# Minibinder variants against a Paenibacillus DUF2508 protein

The starting design was a 91-residue minibinder that laid its first and third helices against a DUF2508 domain-containing protein from Paenibacillus. All structures and outcomes here were computed predictions, not laboratory measurements.

Target sequence: MDKAGEGMRRLSEEEKDELSKKQALKQEIKETLTEWENANRFFHHAVGKEQVDYAIYNIITAEKRYDMLLGKAKQMQGPWPKWEGIVK

Starting design: MSEELREVVEKLTKLFERLVRLAKRIKDEIGGDKDLYKEFKELAKEYEEILKKGENISDKDAKRLKDILVKMAKIIFKLIDLEAIYFMINN

Computed backbone of the complex, before any changes:
Amino acid sequence: MDKAGEGMRRLSEEEKDELSKKQALKQEIKETLTEWENANRFFHHAVGKEQVDYAIYNIITAEKRYDMLLGKAKQMQGPWPKWEGIVK
Amino acid sequence: MSEELREVVEKLTKLFERLVRLAKRIKDEIGGDKDLYKEFKELAKEYEEILKKGENISDKDAKRLKDILVKMAKIIFKLIDLEAIYFMINN
């Protein structure tokens, strides 16, 4: 444990908590992008009324969750951990 | 056209309208990838042309409507990933 006042980057408990929340939210956003891709893959192979309806529900659900999480992220201030996109 | 086919086309079209709104929002926020947005608009135009058939929409047409939506959703996925990157870079 560094002595008080010696670390240039020593974070308060509030700052550590805030960074942890941003990292968790960033991960949730990445997960919704994966959910979106998986939902579209299922939709591509869906056959019949019931599977098509289920697939469309899943696509819309993934988009709504992404919008919610991104909106939450936009309300948080300060630096964010680096983003590494999942599209290659 | 059958009642089942009508219901499928209605569900597909609700998704279509949502994807169109989402693409416009993303373009307004980050300017959009010009090539991706052009491809998206061309797919949307084809969807609307098929939809003009109304009660004459066939099972083959509905399959094509679905294939168009798959492609549009893939483009949206790329645009969404860019939006997340844009937000993180600017904060």
């Amino acid at each position: 444990m560094d002595k008080a006042g010696e670390g240039m980057r020593r974070l308060s408990e509030e700052e550590k908590d805030e960074l942890s929340k941003k990292q968790a939210l960033k991960q949730e956003i990445k997960e919704t992008l994966t959910e979106w891709e998986n939902a579209n893959r299922f939709f591509h192979h869906a056959v019949g009324k019931e599977q098509v309806d289920y697939a469309i529900y899943n696509i819309i659900t993934a988009e709504k969750r992404y919008d919610m999480l991104l909106g939450k992220a936009k309300q948080m201030q300060g630096p964010w951990p680096k983003w590494e996109g999942i599209v290659k | 056209m059958s009642e089942e086919l009508r219901e499928v086309v209605e569900k597909l079209t609700k998704l279509f309208e949502r994807l169109v709104r989402l693409a416009k929002r993303i373009k307004d926020e980050i300017g959009g990838d010009k090539d991706l947005y052009k491809e998206f608009k061309e797919l949307a135009k084809e969807y609307e042309e098929i939809l003009k058939k109304g009660e004459n929409i066939s099972d083959k047409d509905a399959k094509r409507l679905k294939d168009i939506l798959v492609k549009m959703a893939k483009i949206i996925f790329k645009l969404i990933d860019l939006e997340a990157i844009y937000f993180m870079i600017n904060n």

Binder helix 1 ran along the target from Lys49 to Lys74, mixing salt bridges with leucine contacts. Helix 3 crossed the target's Phe43, Trp36 and Tyr66 and reached the loop carrying Trp80 and Trp83. Each variant was compared with the template, the best design at that point.

## Glu29Ile and Lys66Arg

With Glu29Ile and Lys66Arg, the binder's predicted hold on the target loosened. Isoleucine gave up a salt bridge from helix 1 to target Lys74. On helix 3, arginine stayed against target Phe43 but moved a hydrogen bond from the backbone of His44 to that of Ala46. The lost charge pair was a plausible cause, though neither edit was tried alone.

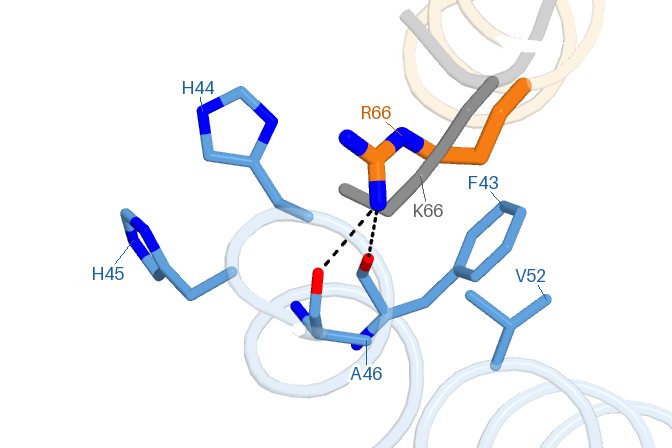
Lys66Arg, with the old side chain in gray, the new one in orange, and target residues including Phe43, His44 and Ala46 in blue. Here and below, any dashes link polar atoms that lie close in one sampled model; the text follows the consensus of the predictions, so the two can differ.

## Phe77Leu and Ile89Asn

Swapping in Phe77Leu and Ile89Asn left a stronger predicted binder, which became the template. Leucine kept most of the ring's contacts along helix 3, including target Leu33, Trp36 and Glu37. Asparagine hydrogen-bonded to the backbone of target Trp83, where isoleucine had lacked a lasting partner. Binder Ala73 also settled against target Trp36. A closer fit, the new bond or both may have helped.

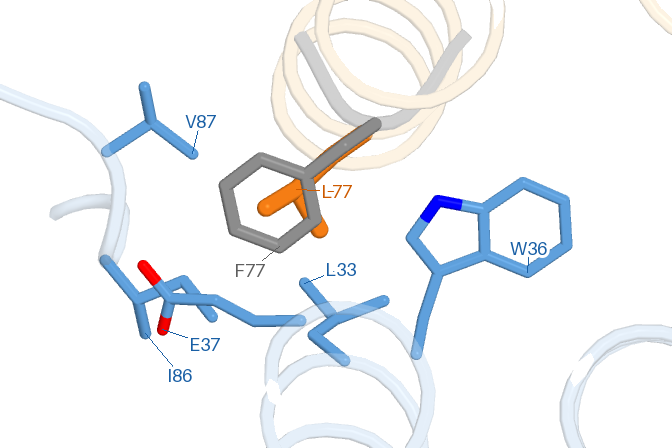
Phe77Leu beside target Leu33, Trp36, Glu37, Ile86 and Val87.

## Phe87Asp

The Phe87Asp variant was predicted to bind far more weakly than the template. Near the end of helix 3, the ring had rested on target Ala73 and Lys74. Aspartate formed a salt bridge with that lysine but left the alanine, and other binder contacts with target Trp36, Leu33 and Tyr66 were lost. Putting a carboxylate on this largely nonpolar patch probably cost more than the bridge repaid.

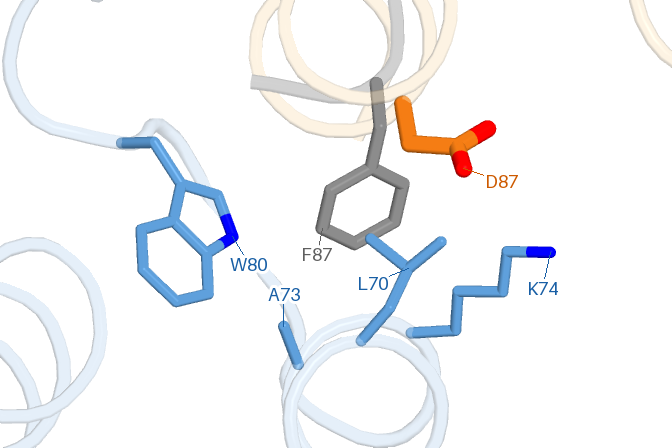
Phe87Asp with target Leu70, Ala73, Lys74 and Trp80.

## Val8Gln

The computed verdict on Val8Gln was that it was inconsequential. Valine on helix 1 had leaned against target Lys49, whereas glutamine found no consistent partner. That small nonpolar contact appeared dispensable.

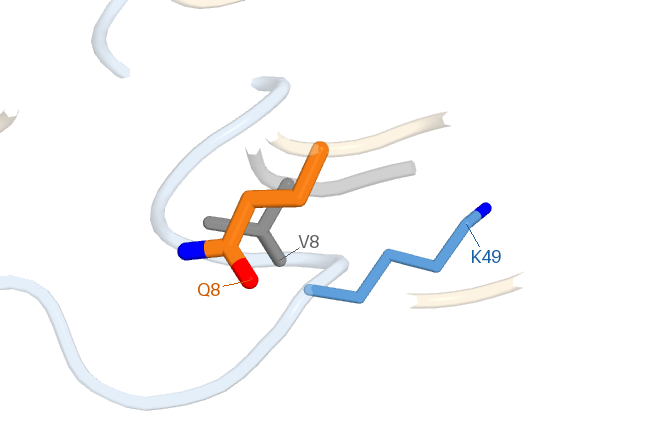
Val8Gln near target Lys49.

## Asp81Lys and Glu83Ser

Predicted affinity following Asp81Lys and Glu83Ser was maintained. On helix 3, lysine traded aspartate's hydrogen bonds to target Trp83, Ile86 and Val87 for a salt bridge with Glu37. Serine only grazed target Tyr66, to which glutamate had hydrogen-bonded. The new bridge may have offset these losses.

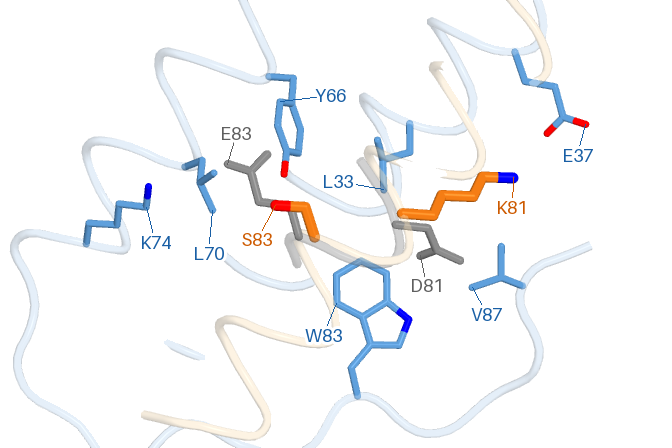
Asp81Lys and Glu83Ser among target residues including Glu37, Tyr66, Trp83 and Val87.

## Lys74Leu

With Lys74Leu, the binder's modelled grip weakened. Both side chains at this helix 3 position merely brushed target Asn40, so the direct contacts did not explain the result. Elsewhere, binder Lys66 lost touch with target Ala46.

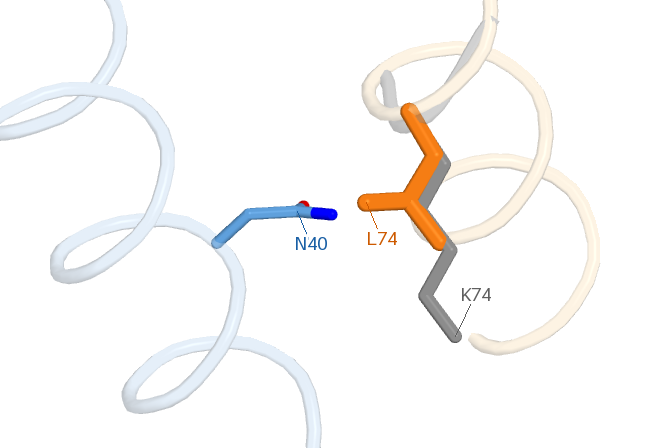
The binder's Lys74Leu near target Asn40.

## Glu7Asn and Val70Ile

Introducing Glu7Asn and Val70Ile left a weaker predicted binder. Neutral asparagine could not keep the salt bridge from helix 1 to target Lys49. On helix 3, isoleucine still met target Phe43 and His44, but the position's backbone hydrogen bond to Asn40 disappeared. Either edit could have been responsible.

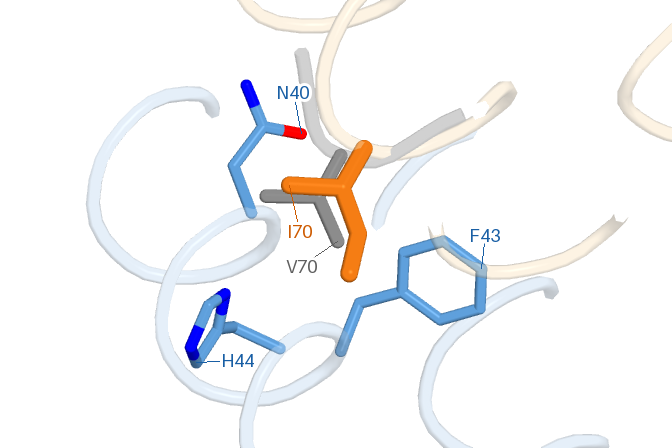
Val70Ile with target Asn40, Phe43 and His44.

## Glu83Tyr

The Glu83Tyr variant was expected to bind about as strongly as the template. Tyrosine kept glutamate's contact with target Leu70 and hydrogen-bonded to target Lys74 instead of Tyr66. Like the earlier serine, it suggested that this position's bond to Tyr66 was not essential.

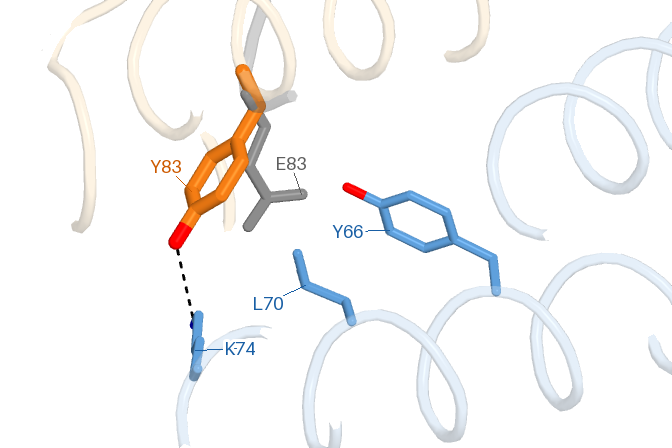
Glu83Tyr beside target Tyr66, Leu70 and Lys74.

## Ala84Lys

Ala84Lys was computed to be strongly detrimental. The alanine on helix 3 had nestled against target Trp83, while lysine reached to Leu33. Binder Leu19 and Ala73 both lost contact with target Trp36. A long, charged side chain probably could not fit here without disturbing the wider interface.

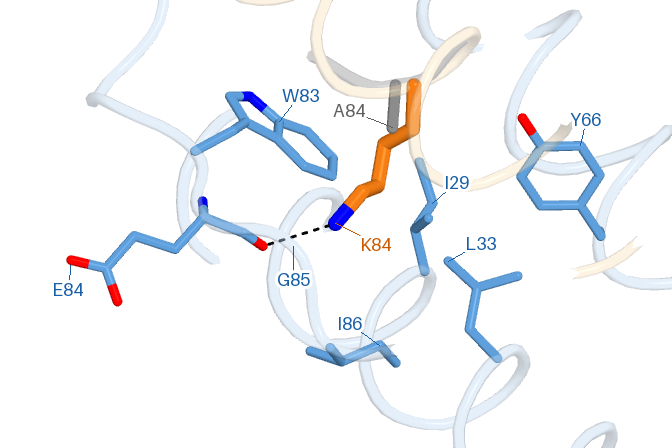
Ala84Lys among target residues including Ile29, Leu33, Tyr66 and Trp83.

## Met88Ile

Modelled affinity after Met88Ile stayed level with the template's. The shorter side chain, late in helix 3, no longer reached target Lys26 and Ile29 but remained against Trp80 and Trp83. Nonpolar contact with the tryptophans seemed sufficient.

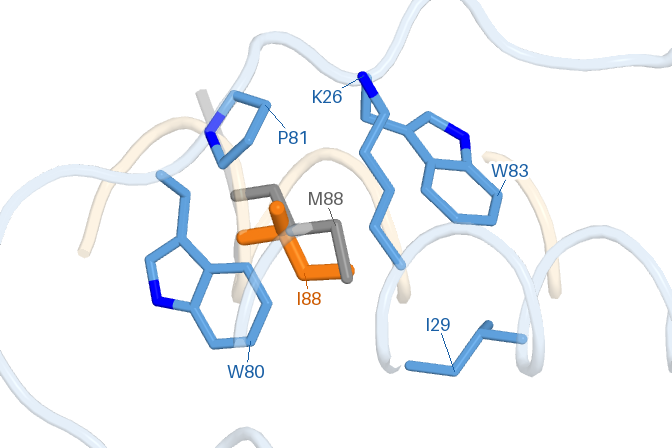
Met88Ile with target Lys26, Ile29, Trp80 and Trp83.

## Arg18Asn and Asn91Leu

With Arg18Asn and Asn91Leu, the predicted hold was essentially unchanged. On helix 1, asparagine replaced a salt bridge to target Glu63 with a hydrogen bond and removed a positive charge near Lys64. At the binder's tip, previously only loosely engaged, leucine met target Lys22, Lys26, Ala73 and Met76. The binder shifted, and its Leu19 left target Trp36, so gains and losses may have cancelled.

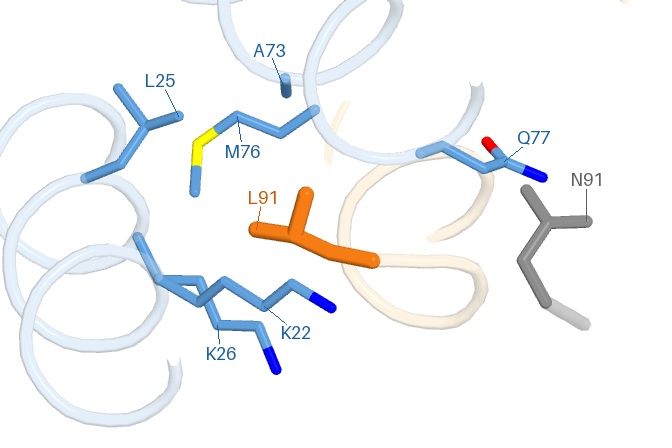
Asn91Leu, with the old binder laid onto the new pose, near target Lys22, Lys26, Ala73 and Met76.

## Ala84Tyr

Swapping in Ala84Tyr produced a far weaker predicted binder. Tyrosine kept alanine's contact with target Trp83 and added Ile29 and Leu70. As with lysine, however, target Trp36 lost its contact with binder Leu19 and its hydrogen bond to the binder's Ala73 backbone. Since charged and aromatic replacements both fared badly, bulk was the likely problem.

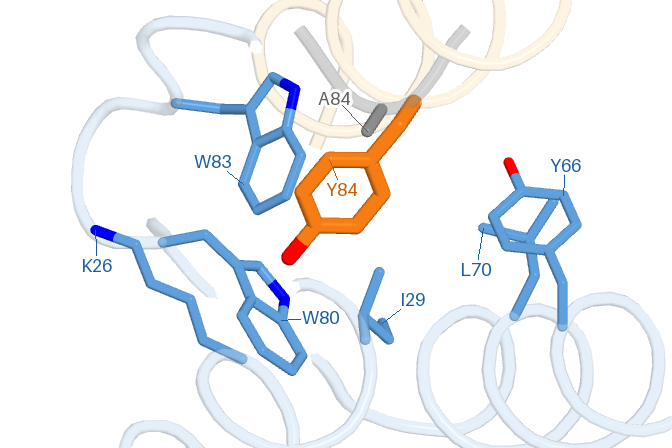
Ala84Tyr among target residues including Ile29, Tyr66, Leu70 and Trp83.

## Lys78Met and Phe87Ser

The variant with Lys78Met and Phe87Ser was predicted to bind about as well as the template. These helix 3 edits gave up lysine's contact with target Val87 and the ring's contacts with target Ala73 and Lys74. Unless methionine somehow compensated, this implied that Phe87Asp had suffered more from introducing aspartate than from losing the ring.

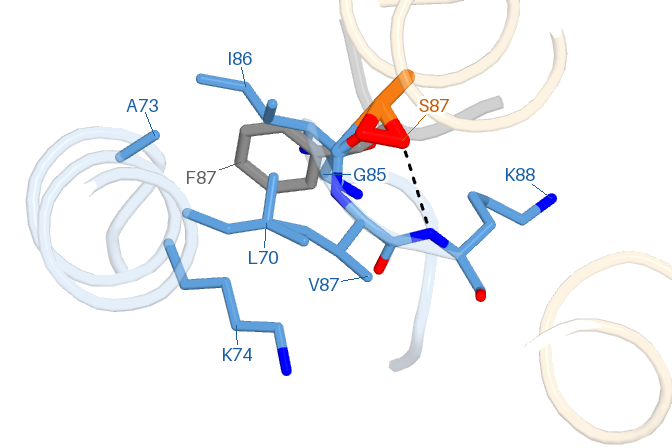
Phe87Ser with target residues including Leu70, Ala73 and Lys74.

## Ile85Glu

The computed verdict on Ile85Glu was beneficial, and this variant became the template. Glutamate on helix 3 lay against target Trp83, as isoleucine had. Nearby, binder Phe87 gained contact with target Leu70, and the backbones of binder Asn91 and target Trp80 formed a hydrogen bond. Both gains had also appeared in neutral variants, so they did not fully explain the result. A polar side chain may simply have suited this spot beside the loop.

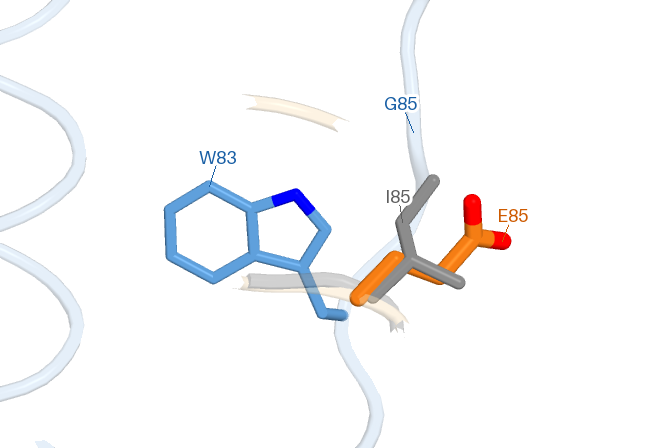
Ile85Glu beside target Trp83 and Gly85.

## Val70Met

Predicted affinity following Val70Met was maintained relative to the new template. Methionine lost valine's contact with target Phe43 but kept His44. Unlike the isoleucine variant, it preserved the backbone hydrogen bond to target Asn40, suggesting that a flexible side chain fitted without disruption.

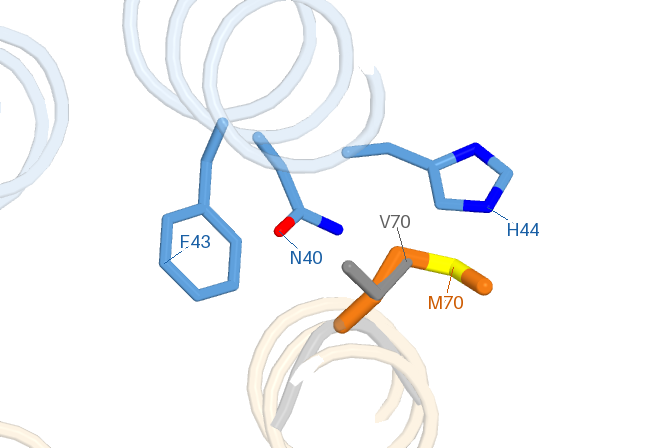
Val70Met with target Asn40, Phe43 and His44.

## Glu4Lys

With Glu4Lys, the modelled hold stayed much the same. Glutamate at the start of helix 1 had touched target Lys49 without forming a salt bridge, and lysine made no lasting contact. The position was probably too peripheral for charge reversal to matter.

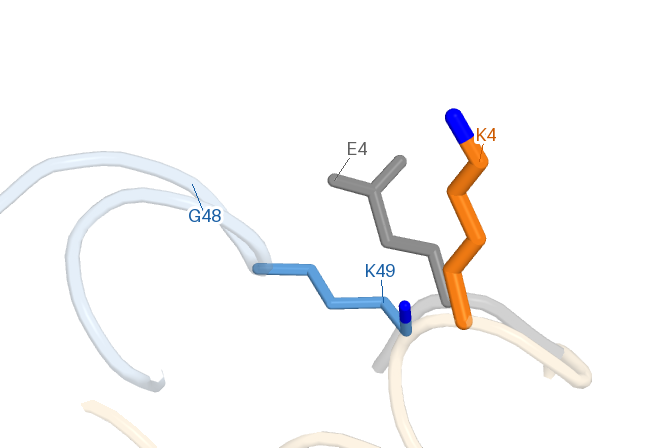
Glu4Lys near target Gly48 and Lys49.

## Leu82Asp

Substituting Leu82Asp left an equally good predicted binder. Neither residue at this helix 3 position consistently touched the target, which likely explained why the added charge was tolerated.

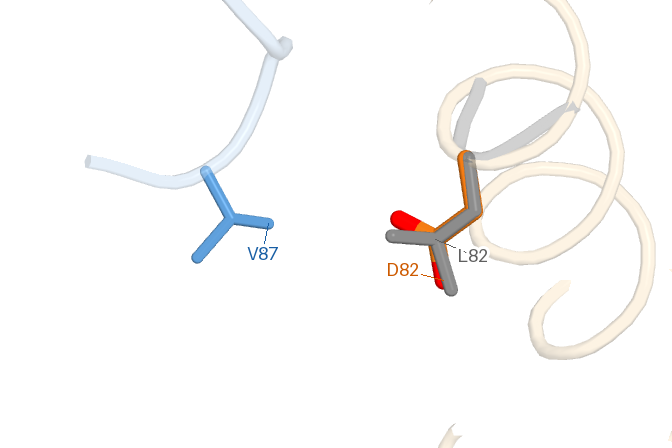
Leu82Asp with target Val87.

## Lys11Gln and Leu82Trp

The variant with Lys11Gln and Leu82Trp was computed to bind about as strongly as the template. On helix 1, glutamine stayed against target Asp53 without lysine's salt bridge, while tryptophan, like leucine, did not engage the target. That bridge apparently contributed little.

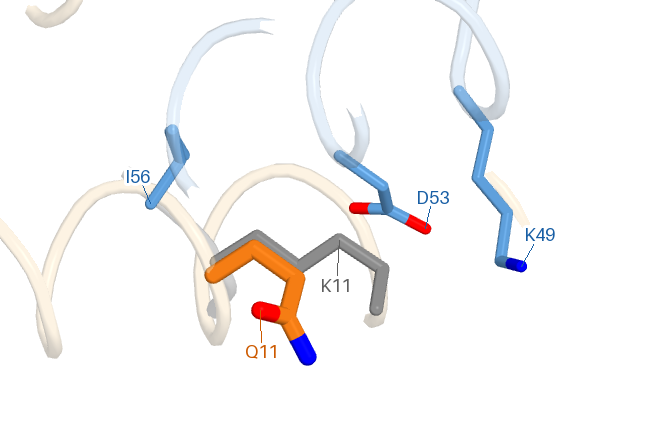
Lys11Gln beside target Lys49, Asp53 and Ile56.

## The final design and what the predictions favored

The best design carried Phe77Leu, Ile85Glu and Ile89Asn. It ranked far above the start in predicted binding, and its interface was modelled with confidence.

Final design: MSEELREVVEKLTKLFERLVRLAKRIKDEIGGDKDLYKEFKELAKEYEEILKKGENISDKDAKRLKDILVKMAKIILKLIDLEAEYFMNNN

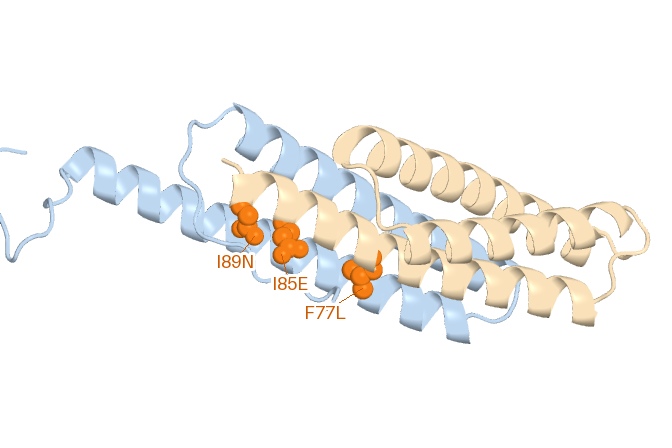
The final complex, with the target in pale blue, the binder in pale orange, and side chains that differ from the start as orange spheres.

The predictions favored a nonpolar binder core, with Leu12, Leu15, Leu69 and Val70 around target Phe43, and Leu19, Ala73, Ile76 and Leu77 around target Trp36, although most of these positions were never varied. The clearest preference was for a small residue at binder position 84. Beside the target's Trp83 loop, the predictions favored glutamate at binder position 85 and asparagine at 89, the latter tested only together with Leu77.

The edits to avoid were bulk at binder position 84, aspartate at 87 and, less severely, leucine at 74. Paired edits gave tentative support for keeping binder Glu7, Glu29 and Lys66. Binder positions 4, 8, 11, 82, 83 and 88 were among those that tolerated change. Extra local contacts did not ensure better predicted binding, and every large setback came with lost contact at target Trp36.